# Tuning a nanobody against a Ruminococcus acetyltransferase

The starting design was a 126-residue nanobody (VHH) modelled against [ribosomal protein bS18]-alanine N-acetyltransferase from Ruminococcus. All structures here were predicted, and every binding outcome was inferred from them rather than measured.

Target sequence: MQQKVEIVPAAEADLPEILSLAKAAFPDPWTEQQFRQTMCCCYNRIWCARAAGEFCGYAAVSLAGDAVNLDDIAVAPAFRRQGIGRQLLDWAHRQFPENEFWLEVRESNAAAIALYESAGYRQVGFRKRYYRDPEEGAVLMTREVKKT

Starting nanobody: EVQLQASGGGLVQAGGSLRLSCAASGRTDSTYITAWFRQAPGKEREFVTAIDLLTGISSYTDSVKGRFTISRDNAKNTVYLEMNSLKPEDTAVYYCATSERGSWRGFGLGGYYDYWGQGTQVTVSS

Computed backbone of the complex, before any changes:
Amino acid sequence: MQQKVEIVPAAEADLPEILSLAKAAFPDPWTEQQFRQTMCCCYNRIWCARAAGEFCGYAAVSLAGDAVNLDDIAVAPAFRRQGIGRQLLDWAHRQFPENEFWLEVRESNAAAIALYESAGYRQVGFRKRYYRDPEEGAVLMTREVKKT
Amino acid sequence: EVQLQASGGGLVQAGGSLRLSCAASGRTDSTYITAWFRQAPGKEREFVTAIDLLTGISSYTDSVKGRFTISRDNAKNTVYLEMNSLKPEDTAVYYCATSERGSWRGFGLGGYYDYWGQGTQVTVSS
């Protein structure tokens, strides 16, 4: 059974929990300044997921032309394996139903790639030496939206 | 190590056009986004436009949408900025920059790019 969550726009009060999770989840996390700039920019969106008020995770996207880039998605360790990552991803897709989505993911991250494939993403490219600490390539994935 | 050379600036009348070039050399196979920034005298450097070198997806700051077009020629390792309908407010030194990160994260606004070219001056007279 999936954990029910409320997904809302991130506010400044959410930054400490977002920063803490990002530092734990990614070897090259956004800085506090980058998160603050993203929160003030009309081309970006950040959402938090909460279960009964408790922070569960976040997602961040950027608008680039007609595409939306999934910049970050992370779920707090205590809430993993409860479908929250998929709920955040589906939420982002519902906010931009007319846009294709793009993302990069570490080539070694089979679990994330499988999640994205289950959500309609396909692998379309590869970026050599994209990630650091450790150095690793990225799989480029896209989710297309057909228009009539 | 990537070196960037920005060129194509000049003096032009309002309503005119210019084409800027950003030629890349060195280890260009590990850079994925090229952007243009500009800085007017006494002002902070601001984001103008960027292009993803693999996908061709581009983004523009609001003040240049519809007037500026960014494009790429990957065979020449060169990115172009076609500037049309130029206004005096477009007067600035234009810089190109490139990133080893393919993400649009943060997203030109903070100047988070790994390599920067020297600027080329654009002057638009009324």

Residues are numbered sequentially along each chain, without an antibody numbering scheme.

In the nanobody's CDR1, D29 formed a salt bridge with target R129, which also lay near the like-charged binder R27, while Y32 rested against target R127 and Y130. In CDR2, D52 paired with target R127, and L54, T55 and I57 covered a patch that included target A64, W102 and L140. From CDR3, R105 reached target W30, D71 and D72. Framework K65 leaned on target Y43.

## 1. L109P

Proline replaced CDR3 L109, which had no consistent contact with the target. The substitution was predicted to be harmless but no improvement, so it was not kept. P109 lay against target Y43 and binder W104 met target D71, without evident benefit.

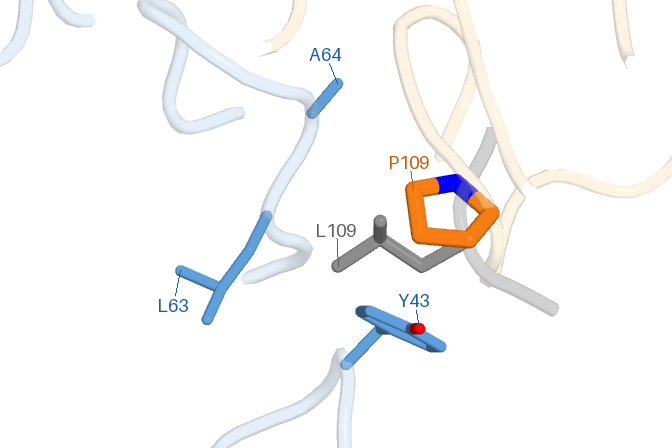
L109P near target Y43, L63 and A64, with the old binder overlaid on the new pose, the old side chain gray, the new one orange and target residues blue. Each close-up shows one of several predicted models, with close polar atoms joined by dashes; the discussion ignores those that don't recur across predictions.

## 2. G106D

G106 in CDR3, which only grazed target T38, became aspartate. The modelled interaction was essentially unchanged, and the starting design remained the running best. D106 found no lasting partner, which probably explains why the added charge mattered little.

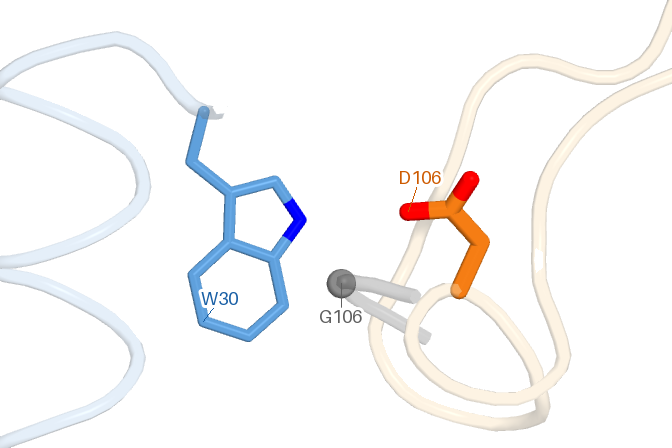
G106D near target W30, with the old binder overlaid on the new pose.

## 3. D52V

Valine replaced CDR2 D52, which formed a salt bridge with target R127 but also sat near the acidic target E104. This variant was less likely to bind, by the model, and was dropped. It could not be placed reliably on the target, so its contacts were uncertain. Losing the salt bridge plausibly outweighed any relief of repulsion.

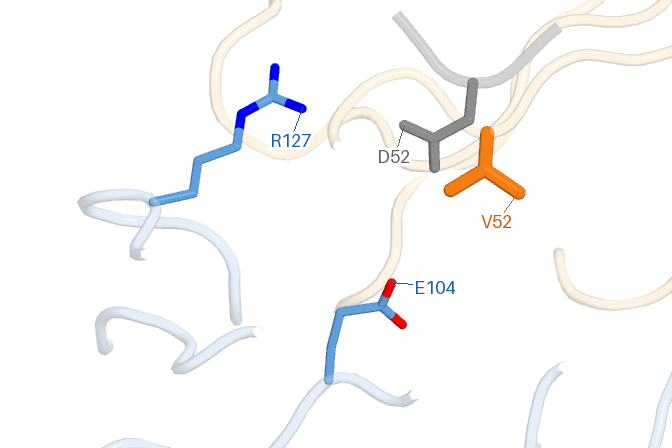
D52V with target E104 and R127.

## 4. I57T

I57 in CDR2, nestled against target A64, A67 and W102, became the smaller, more polar threonine. The change was predicted to be neutral and was not carried forward. T57 still met target W102. In a shifted pose, binder F47 and S59 engaged target A64, while binder L54 and T55 lost contacts, so gains and losses may have cancelled.

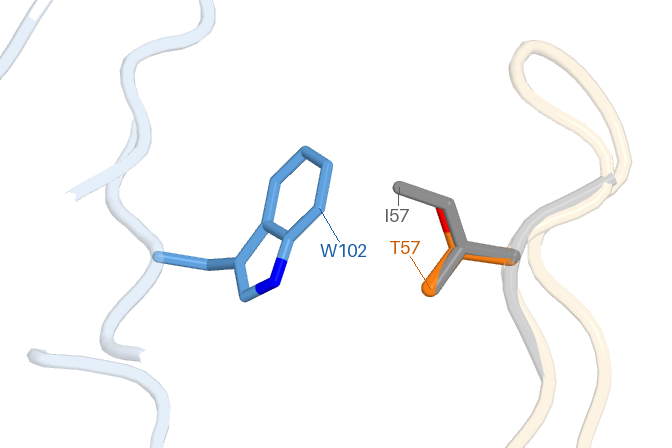
I57T beside target W102, with the old binder superimposed on the new pose.

## 5. R105K

Lysine took the place of CDR3 R105, which lay against target W30 and D71 and formed a salt bridge with target D72. The modelled interaction grew neither stronger nor weaker, and arginine stayed. K105 only brushed target N69 and D71. The salt bridge therefore seemed dispensable here, perhaps because lysine kept a positive charge near this acidic patch.

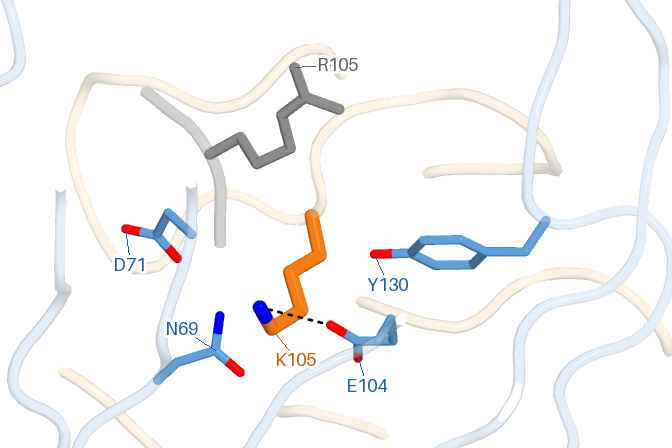
R105K among target N69, D71, E104 and Y130, with the old binder overlaid on the new pose.

## 6. L109I

Binder L109, lacking a stable target partner, was exchanged for its isomer isoleucine. By the model, the variant was about as likely to bind, and the running best stood. I109 skimmed target A64, and the pose moved, taking binder L54 from target L140 to G125 and F126. As with proline, the result suggested that little depended on this side chain.

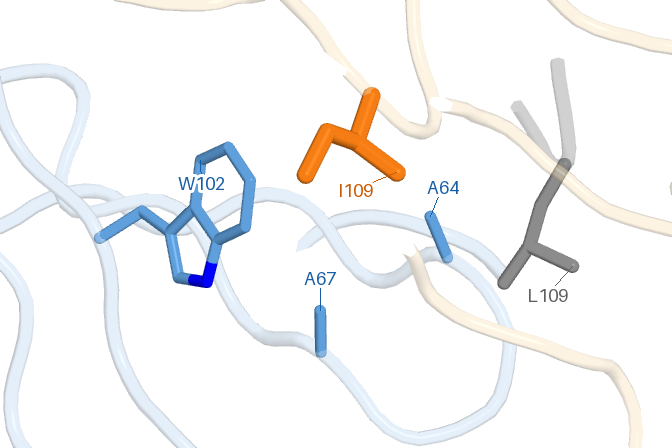
L109I near target A64, A67 and W102, with the old binder superimposed on the new pose.

## 7. Y112F

Y112 in CDR3, in faint contact with target Q34, lost its hydroxyl to become phenylalanine. Predicted stability of the complex stayed about the same, so tyrosine was retained. F112 settled against target W30 and Q34, but the pose shifted, separating binder L54 from target L140 and binder T55 from target W102. The variant apparently traded packing in one place for packing in another.

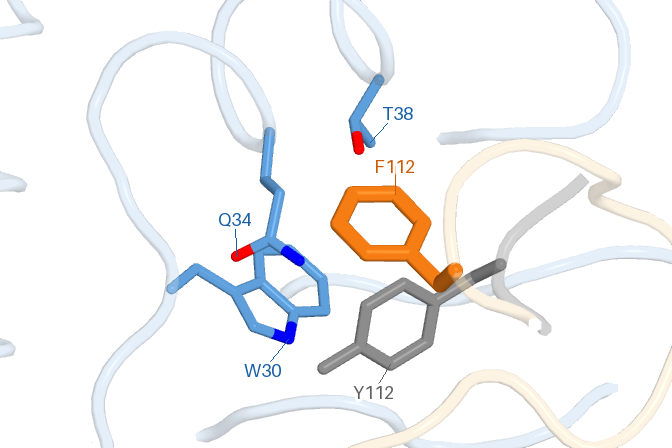
Y112F near target W30, Q34 and T38, with the old binder overlaid on the new pose.

## 8. I33F

Phenylalanine replaced CDR1 I33, which made no consistent target contact. The modelled interaction got stronger, and this variant became the running best.

F33 lay against target R127. An aromatic ring offers a broad face to arginine's flat, charged end, which may account for the gain. The pose also shifted, bringing binder L109 onto target Y43 while binder L54 and I57 left target L140 and A67, so the ring's own contact may not be the whole explanation.

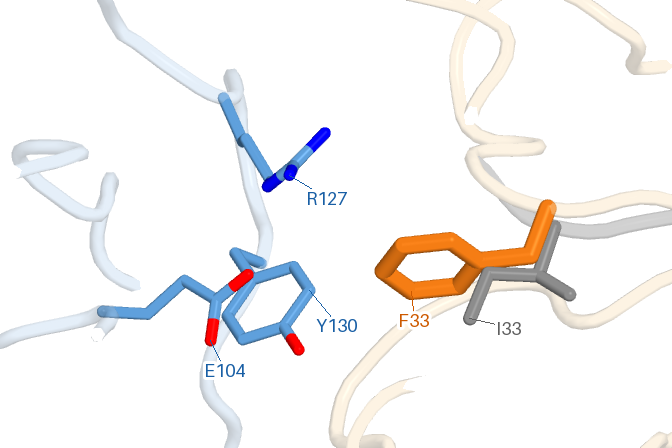
I33F with target E104, R127 and Y130.

## 9. I57A

Binder I57, which rested on target W102 in the new running best, was shortened to alanine. The substitution was predicted to be harmful and was discarded. A57 had no lasting target contact, and binder R101 came near the like-charged target R132. Unlike threonine, alanine was probably too short to reach the tryptophan ring.

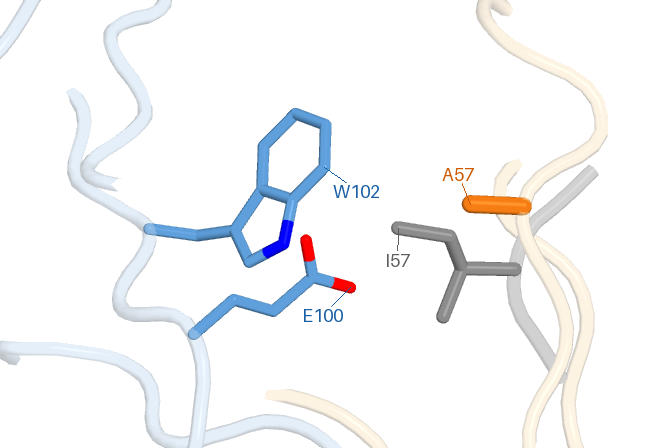
I57A with target E100 and W102.

## 10. I57W

The same binder isoleucine, lying on target W102, was next enlarged to tryptophan. This was predicted to destabilize the complex, so isoleucine remained. W57 met target A67 instead, the pose moved, and binder D29 lost its salt bridge to target R129. The bulky ring likely could not fit without displacing the nanobody.

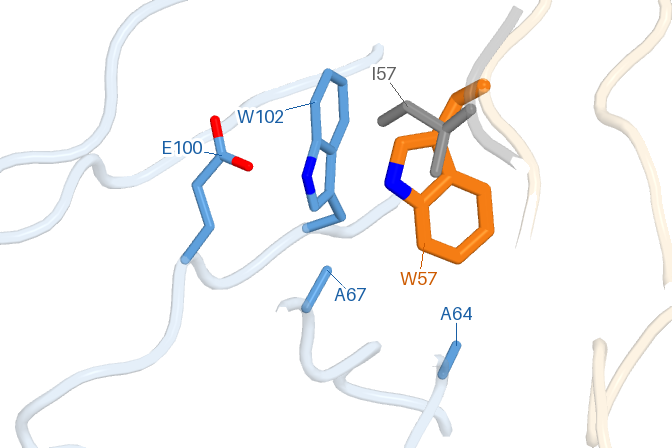
I57W with target A64, A67, E100 and W102.

## 11. G111S

G111 in CDR3, with no regular target partner, became serine. The variant was more likely to bind, by the model, and S111 joined F33 in the running best.

The serine itself only grazed target Q37. As the pose shifted, the backbone of binder G102 hydrogen-bonded to target Y130 and binder I57 regained target A67, while binder F107 and L109 left target A64 and Y43. These mixed changes gave no clear explanation, though serine, being less flexible than glycine, may have favored a useful loop shape.

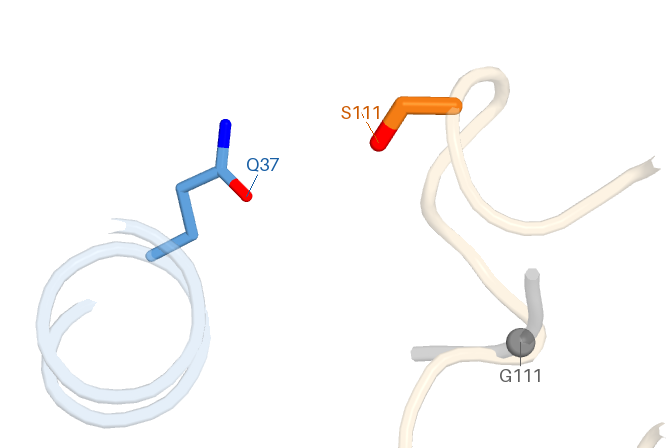
G111S beside target Q37, with the old binder superimposed on the new pose.

## 12. G108Y

Tyrosine replaced G108, another CDR3 glycine without a consistent target contact. The substitution was predicted to stabilize the complex and was carried forward with F33 and S111.

Y108 fitted against target C41, Y43 and N44 and hydrogen-bonded to that asparagine. Binder L54 also returned to target L140. Tyrosine probably suited this partly polar patch because it combines a large packing surface with the ability to form hydrogen bonds.

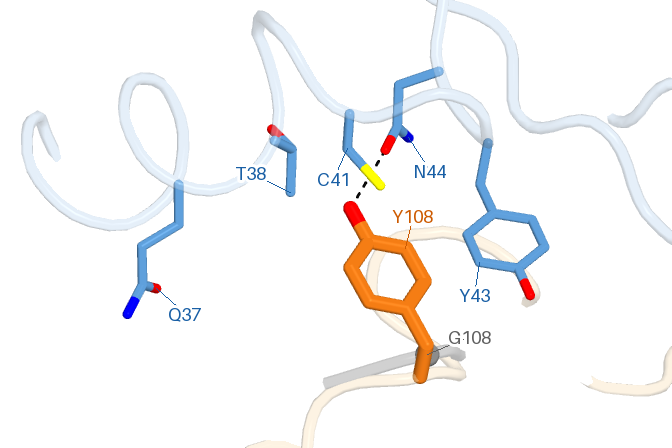
G108Y with target Q37, T38, C41, Y43 and N44.

## 13. Y32K

Y32 in CDR1, which leaned on target R127 and hydrogen-bonded to the backbone of target K128, became lysine. The modelled interaction got weaker, and tyrosine was kept. K32 made only glancing contact with target K128 and Y130, and binder F33, L54 and I57 each lost packing. A flexible, positive side chain was likely a poor replacement for a ring beside this already basic stretch.

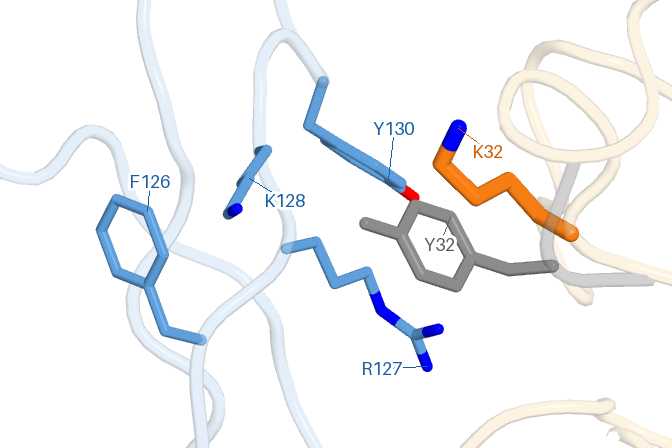
Y32K with target F126, R127, K128 and Y130.

## 14. Y108K

Lysine was also tried at binder Y108, which covered target C41, Y43 and N44. By the model, this variant was far less likely to bind, and it was dropped. K108 held on to target Y43 alone, without the hydrogen bond. Binder F107 left target Y43 and binder F33 left target R127, although binder Y112 gained a hydrogen bond to target Q34. The ring at 108 seemed to support surrounding contacts as well as its own.

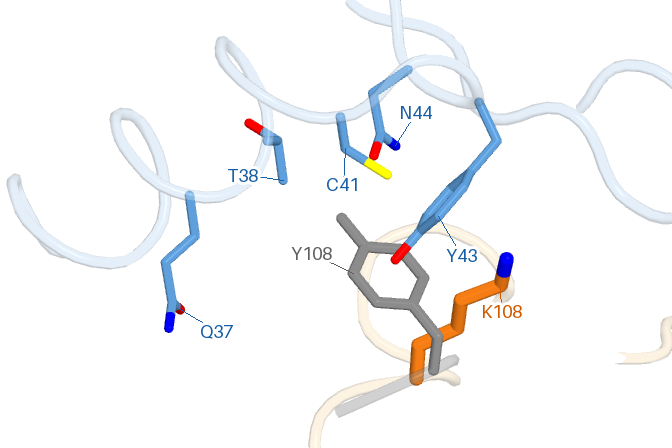
Y108K with target Q37, T38, C41, Y43 and N44.

## 15. R105E

Glutamate reversed the charge of binder R105, which still lay on target W30 and D71 and paired with target D72. The substitution was predicted to destabilize the complex and was not kept. E105 preserved the packing and hydrogen-bonded to target W30 and, through its backbone, to target N44 and S62. However, the salt bridge was gone and a negative charge now sat beside target D71, which probably outweighed the new bonds.

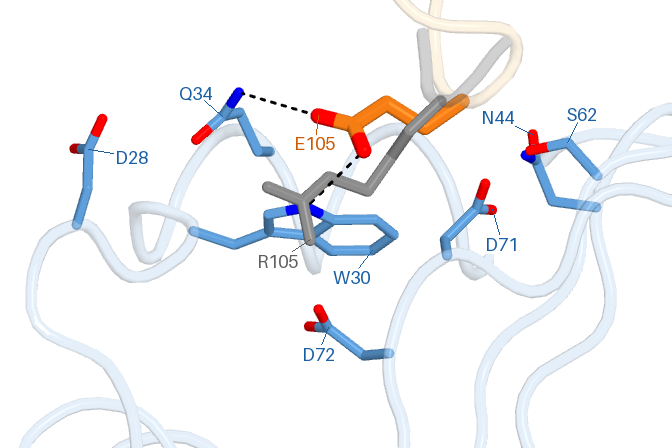
R105E with target D28, W30, Q34, N44, S62, D71 and D72.

## 16. D52S

Binder D52, the salt-bridge partner of target R127, became serine. The modelled interaction got much weaker, and aspartate stayed. S52 made no lasting target contact, and binder D29, F33 and R101 lost interactions with target R129, R127 and R132, respectively. Since neither nonpolar valine nor polar serine could stand in, the negative charge was likely what mattered.

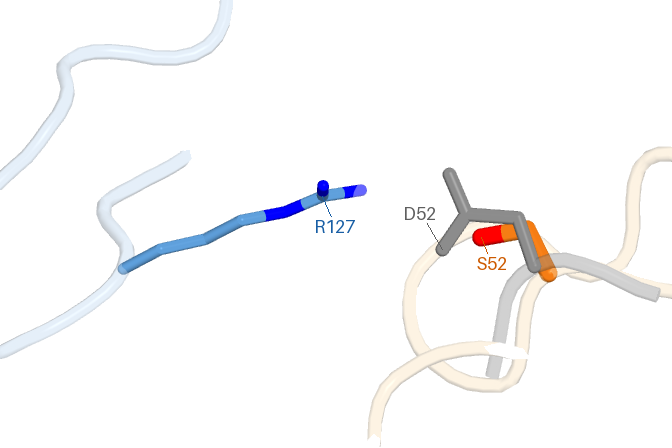
D52S with target R127.

## 17. R105T

Threonine replaced binder R105 at its site against target W30, D71 and D72. The change was predicted to be harmful, leaving the running best as it was. T105 kept the packing and hydrogen-bonded to target D71, but could not form the salt bridge. Of the replacements tried here, only lysine was tolerated, albeit in an earlier design, which pointed to a preference for positive charge.

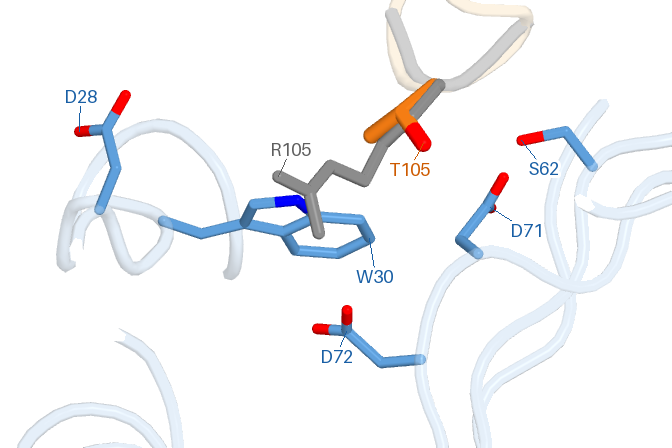
R105T with target D28, W30, S62, D71 and D72.

## The final design and what the target wants

The best design overall carried I33F, G108Y and G111S. By the model, it was far more likely to bind than the starting nanobody, and its interface was predicted with confidence.

Final nanobody: EVQLQASGGGLVQAGGSLRLSCAASGRTDSTYFTAWFRQAPGKEREFVTAIDLLTGISSYTDSVKGRFTISRDNAKNTVYLEMNSLKPEDTAVYYCATSERGSWRGFYLGSYYDYWGQGTQVTVSS

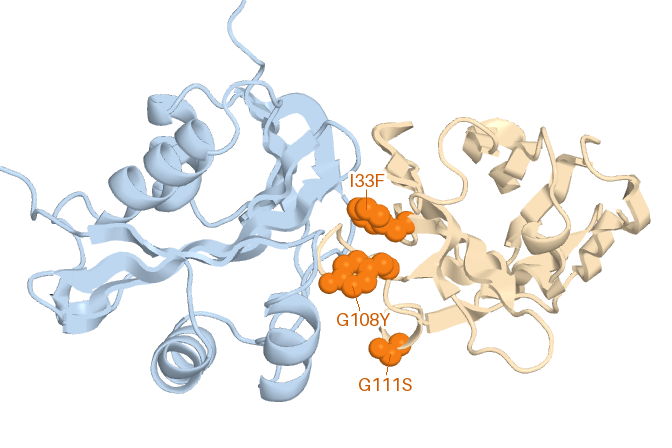
The whole final complex, with the target pale blue, the binder pale orange and the side chains from I33F, G108Y and G111S as orange spheres.

The predictions favor a binder that meets the basic stretch around target R127 with acids and rings: aspartate at 52 and aromatic side chains at 32 and 33, with binder D29 paired to target R129. They also favor a medium-sized, branched residue at 57 against target W102, a positive charge at 105 near target D71 and D72, and tyrosine at 108 against target C41, Y43 and N44. Serine is preferred to glycine at binder position 111, probably for indirect reasons, while positions 106, 109 and 112 were indifferent to the substitutions tried.

The changes to avoid, by the model, are removing the binder's charge at 52, neutralizing or reversing it at 105, exchanging the rings at 32 or 108 for lysine, and making 57 very small or very bulky.